Q: The target is 5-formyltetrahydrofolate cyclo-ligase from a Lentisphaerota bacterium: MGTSEQKSSLRKAMRLQRKRMPPREVERRSREAQKRIVALDEFRSARRVGLYLPVGNETRTDGVLAQCRRLGIRVCVPAYSPKRGCYAMAWFDEEMKLVPGWKGVPEPYPRRWAGRTRLDMIIVPGLAFDRMGRRLGQGGGHYDRLLKAAGRSAGLKVGLAFDRQIVPRVPTDKGDITMDLVATESRVIRVRRRLMRRLKKKGAR

The starting binder is a nanobody, numbered sequentially rather than by an antibody scheme: EVQLVESGGGLVQAGESLRLSCAASGSNVFIDNMGWYRQPPGKQREGVAAITLFGKKKYAESVKGRFAISKANAKNTVYLQMNSLRPEDTAVYYCKVRILARDYWGQGTQVTVSS

Where do they meet?

A: The target offers a largely hydrophobic surface around Leu65, Phe92 and Leu98 to Pro100, bordered by Arg69 and Glu94. The nanobody's three CDR loops cover it, while its framework reaches target Glu27 and Asp62. All structures here are computer models, and effects on binding are predicted from them, not measured.

Q: The starting design is our template. What does D32I with F54N do?

A: Binder Asp32 in CDR1 touches target Leu98, and Phe54 in CDR2 lies against the target's Leu65, Arg69 and residues 92 to 94. Predicted affinity falls, and no reliable pose emerges. Losing that broad aromatic contact may hurt, though either change could be responsible.

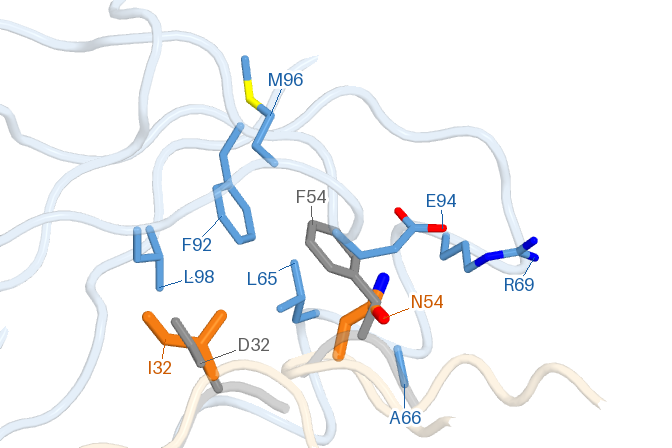
F54N and D32I near target Leu65, Phe92 and Leu98, with old side chains gray, new ones orange and target residues blue. Here and below, any dashes link polar atoms that lie close in one sampled model; the text counts only contacts that most of the models share.

Q: And D32V with K56W?

A: These replace the binder's Asp32, beside target Leu98, and its CDR2 Lys56, beside target Glu94. The mutant is a poorer predicted binder, with an uncertain pose. Tryptophan may suit that acidic neighbor less than lysine does.

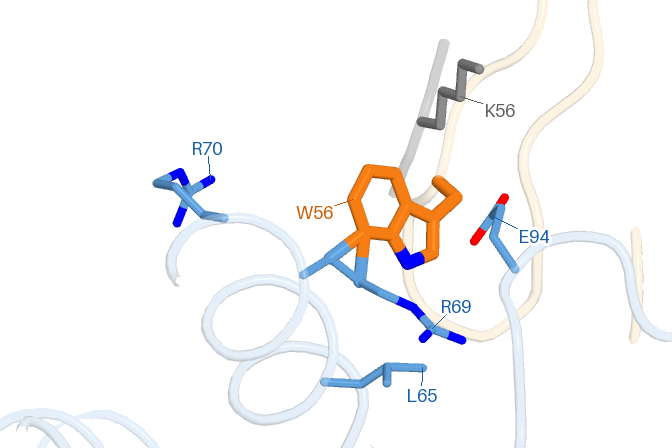
K56W with target Arg69 and Glu94.

Q: What about D32Q alone?

A: This again replaces the aspartate against target Leu98. It is predicted to boost binding greatly and becomes the template. Gln32 packs against target Lys97 and Leu98 and hydrogen-bonds to the backbone of Met96 and Leu98, probably because it is longer and can donate hydrogen bonds. In the framework, binder Lys71 gains a salt bridge to target Asp62, while Asn73 loses its hydrogen bond there.

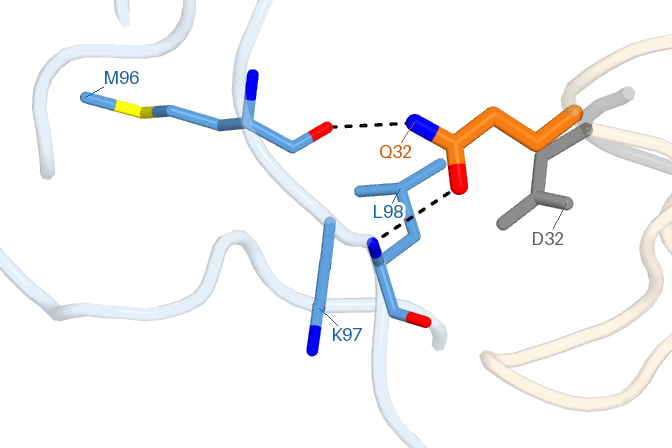
D32Q with target Met96, Lys97 and Leu98.

Q: How does F54N with K56Q fare?

A: Binder Phe54 covers target Leu65 and Phe92, and Lys56 now touches target Arg69 and forms a salt bridge with Glu94. Predicted affinity falls sharply. The pose is unresolved, but giving up a ring and a charge pair together is a plausible cause.

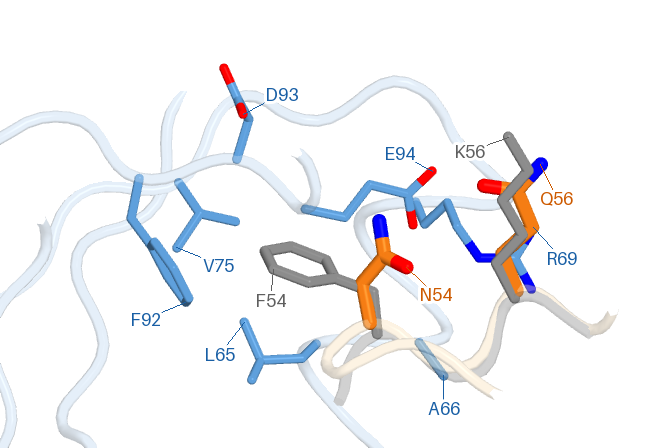
F54N and K56Q laid onto the template's pose, near target Leu65, Arg69, Phe92 and Glu94.

Q: What happens with N28I?

A: Binder Asn28, in CDR1, has no stable contact in the template. The change is predicted to diminish binding. Isoleucine finds no partner either, but binder Phe30 leaves target Pro54 and the Lys71 salt bridge disappears, so the effect may be indirect, through loop shape.

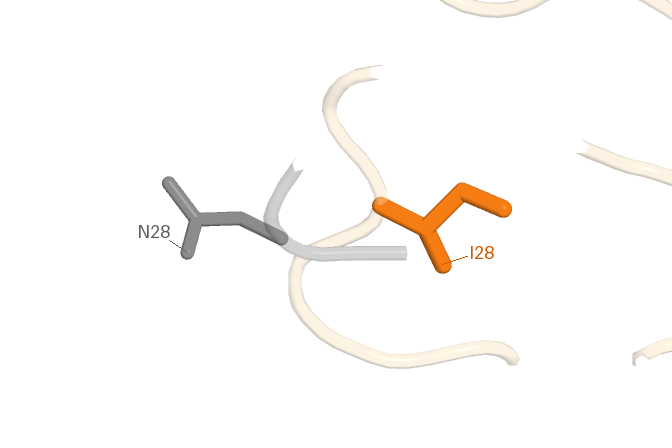
N28I with the old binder laid onto the new pose and no target residue close enough to draw.

Q: And T52N with L100V?

A: Binder Thr52 in CDR2 only grazes target Glu94, while Leu100 in CDR3 rests on target Leu98, Val99, Pro100 and Pro106. This is a much poorer predicted binder. Asn52 hydrogen-bonds to the Glu94 backbone, but the shorter valine keeps only Val99 and Pro100. The nanobody shifts and its Phe30 leaves target Leu53 and Leu98, suggesting that lost packing outweighs the new bond.

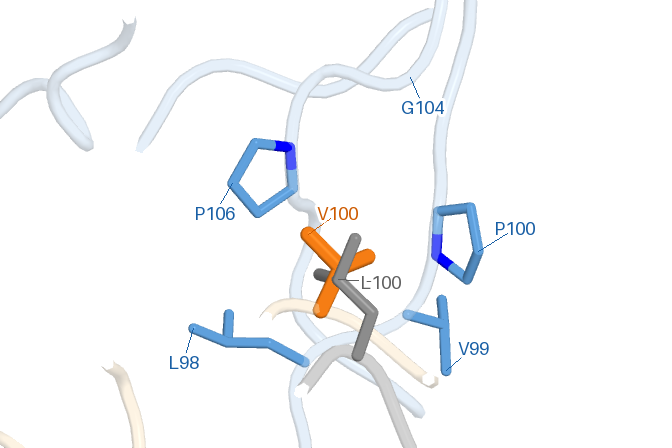
L100V with target Leu98, Val99, Pro100 and Pro106.

Q: What does Q32N do?

A: Binder Gln32 hydrogen-bonds to the backbone of target Met96 and Leu98. Predicted affinity falls steeply, with no dependable pose. Asparagine has the same amide but is one carbon shorter, so reach probably matters.

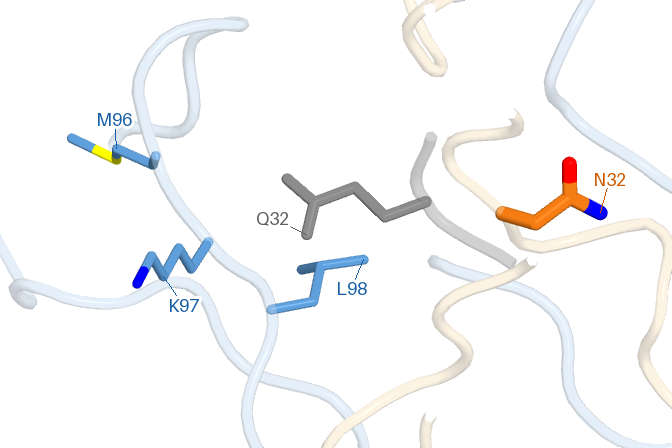
Q32N with target Met96, Lys97 and Leu98.

Q: And Q32N together with F54L?

A: This replaces both that hydrogen-bonding glutamine and the ring against target Leu65 and Phe92. The pair is predicted to diminish binding greatly, and the pose is again uncertain. Q32N does that alone, so little can be said about the leucine.

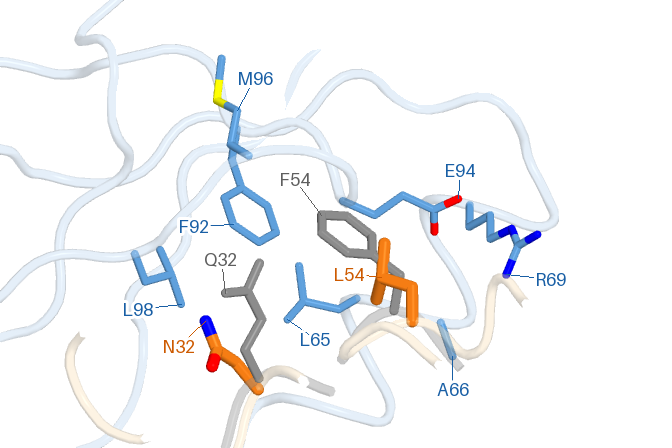
F54L and Q32N near target Leu65, Phe92 and Leu98.

Q: What about L53N with L100G?

A: The binder's Leu53, in CDR2, packs against target Leu65 and Phe92, and its Leu100 covers target Val99 and Pro100. Predicted affinity falls a long way. Asn53 hydrogen-bonds to the backbone of target Asp93, Glu94 and Met96 but leaves Leu65, and Gly100 makes only a backbone hydrogen bond to target Leu98. These bonds apparently cannot replace two hydrophobic side chains.

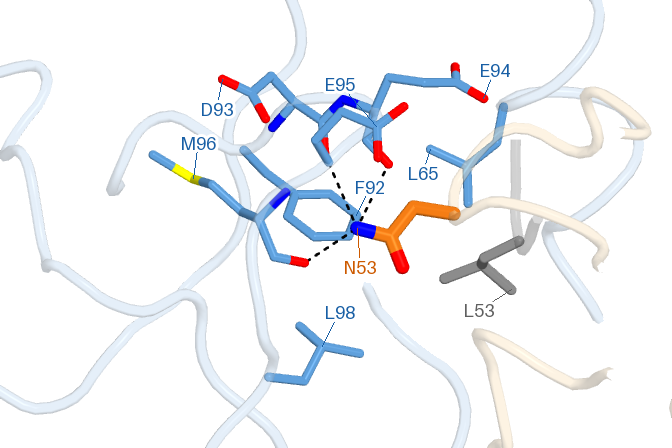
L53N with target Leu65, Phe92, Glu94 and Met96.

Q: How about L53H with A101R?

A: Binder Leu53 sits on target Leu65 and Phe92, and Ala101 in CDR3 shares a backbone hydrogen bond with target Leu98. The mutant is a far poorer predicted binder, without a trustworthy pose. A polar ring may fit the leucine's place badly, but the arginine's part is unknown.

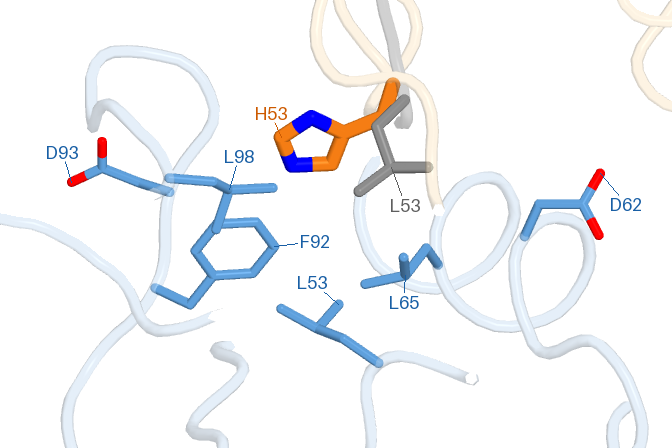
L53H with target Leu65, Phe92 and Leu98.

Q: And L53F with L100G?

A: These replace the binder's leucines on target Leu65 and Phe92 and on target Val99 and Pro100. Predicted affinity falls markedly, and no clear pose forms. Phenylalanine could be too bulky, or removing the side chain at 100 could be enough.

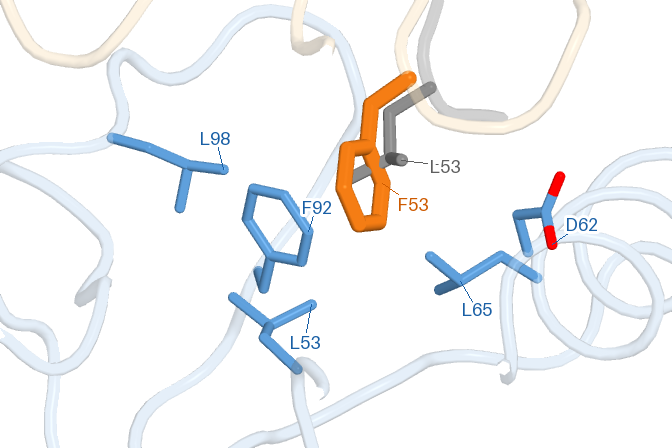
L53F laid onto the template's pose, near target Leu65 and Phe92.

Q: What does F54W with L100W do?

A: Binder Phe54 spans target Leu65, Arg69 and Phe92, and Leu100 touches target Leu98, Val99, Pro100 and Pro106. The pair is predicted to diminish binding substantially. Trp54 keeps the old contacts and adds target Val75, whereas Trp100 loses target Leu98. That makes position 100 the likelier problem, though the contacts hardly explain so large a drop.

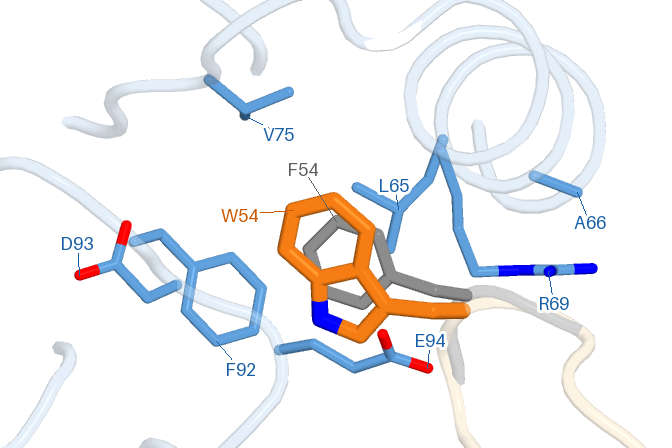
F54W with target Leu65, Arg69, Val75 and Phe92.

Q: What about L53A alone?

A: It trims the binder leucine that meets target Leu65 and Phe92. Predicted affinity falls heavily, leaving the pose in doubt. A methyl group is probably too small to fill that space.

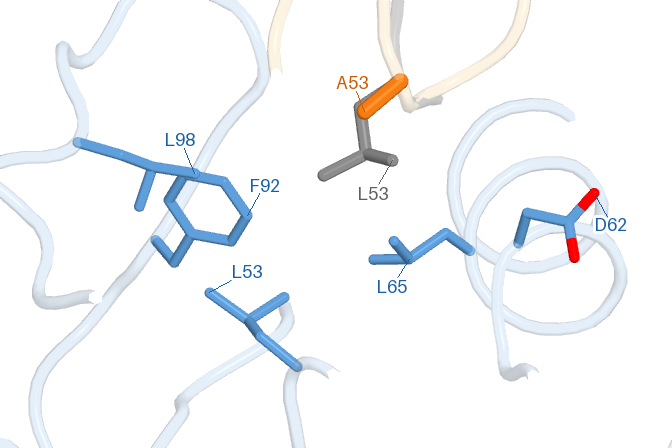
L53A with target Leu65 and Phe92.

Q: And L53Q?

A: Glutamine replaces the same leucine on target Leu65 and Phe92, giving a poorer predicted binder. It keeps Phe92 and hydrogen-bonds to the backbone of target Glu94 and Met96, but loses Leu65, and binder Phe30 slips off target Leu53, Pro54 and Leu98. Its length may explain why it costs less than alanine, but nonpolar packing seems preferred.

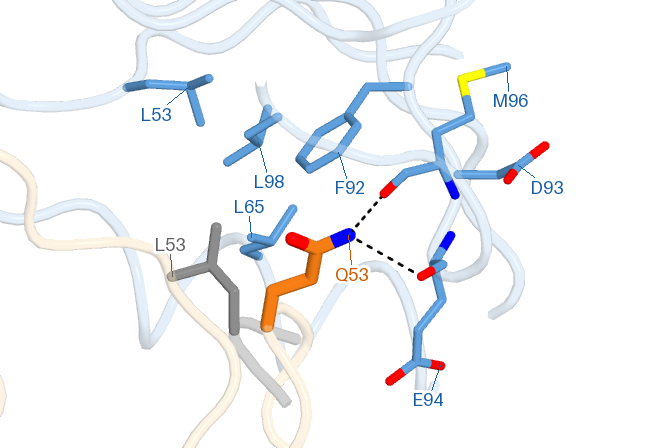
L53Q with target Leu65, Phe92, Glu94 and Met96.

Q: How does F54W with A101K fare?

A: Binder Phe54 lies against target Leu65, Arg69 and Phe92, and Ala101 bonds to the target Leu98 backbone. Predicted affinity rises, and this becomes the template. Trp54 again adds target Val75. Lys101 packs against target Val99 in place of the backbone bond, and binder Arg98 comes near the like-charged target Lys97. Added packing may outweigh those costs, but neither change is tested alone.

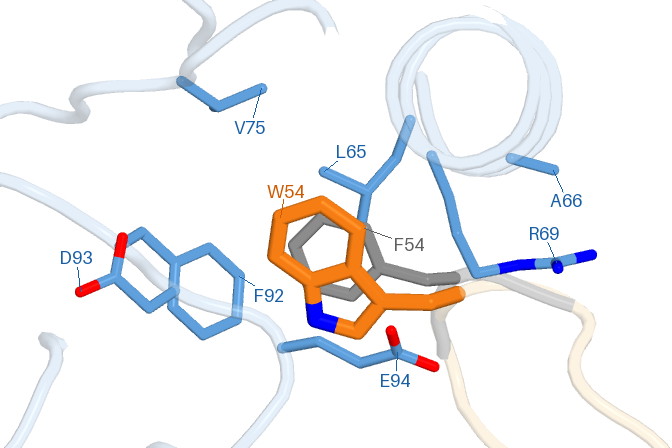
F54W with target Leu65, Arg69, Val75 and Phe92.

Q: What happens with F30M and W54L?

A: Binder Phe30 in CDR1 rests on target Leu53, Pro54 and Leu98, while Trp54 reaches target Leu65, Arg69, Val75 and residues 92 to 94. The mutant is a much poorer predicted binder. Met30 touches only target Pro54 and Asp62, and Leu54 only Leu65 and Glu94. Binder contacts with target Arg69 and the Lys71 salt bridge also go. The smaller side chains probably cover too little surface.

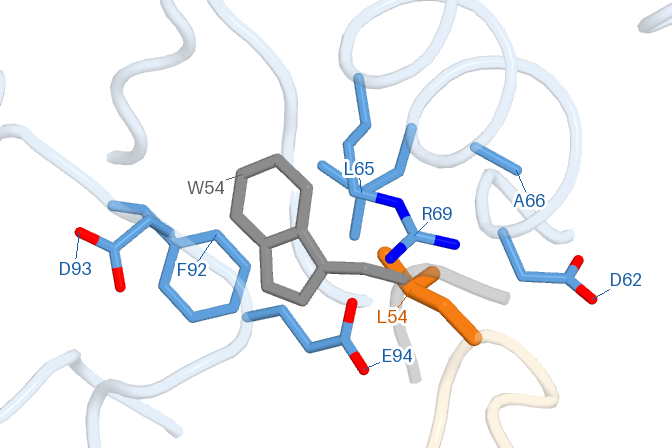
W54L with target Leu65, Arg69, Phe92 and Glu94.

Q: Which design is best overall?

A: The one carrying D32Q, F54W and A101K, a far better predicted binder than the start, with a confidently modelled interface: EVQLVESGGGLVQAGESLRLSCAASGSNVFIQNMGWYRQPPGKQREGVAAITLWGKKKYAESVKGRFAISKANAKNTVYLQMNSLRPEDTAVYYCKVRILKRDYWGQGTQVTVSS

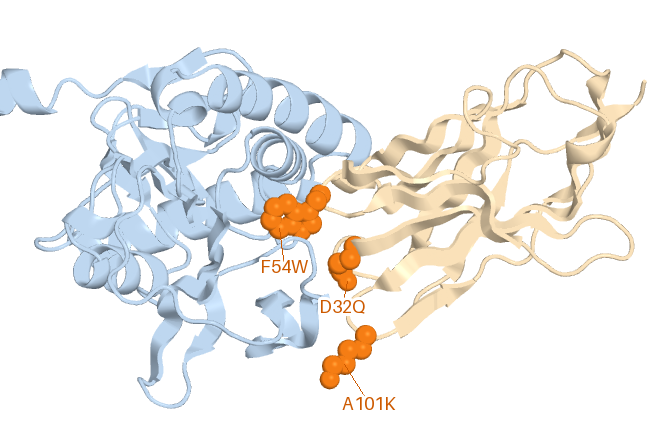
The final complex, with the target pale blue, the binder pale orange and side chains that differ from the start as orange spheres.

Q: What does this target want from a binder?

A: The predictions favor glutamine at binder position 32, beside target Leu98, although its hydrogen bonds do not persist in the final model. They favor leucine at 53 and a large aromatic at 54, both against target Leu65 and Phe92. Binder Phe30 and Leu100 supply further hydrophobic packing, and Lys101 and Lys56 touch target Val99 and Arg69, though none is changed alone. In the framework, binder Lys71 pairs with target Asp62.

The predictions argue against shortening Gln32, putting isoleucine at 28, shrinking the aromatics, resizing Leu100, or trading Leu53's packing for hydrogen bonds.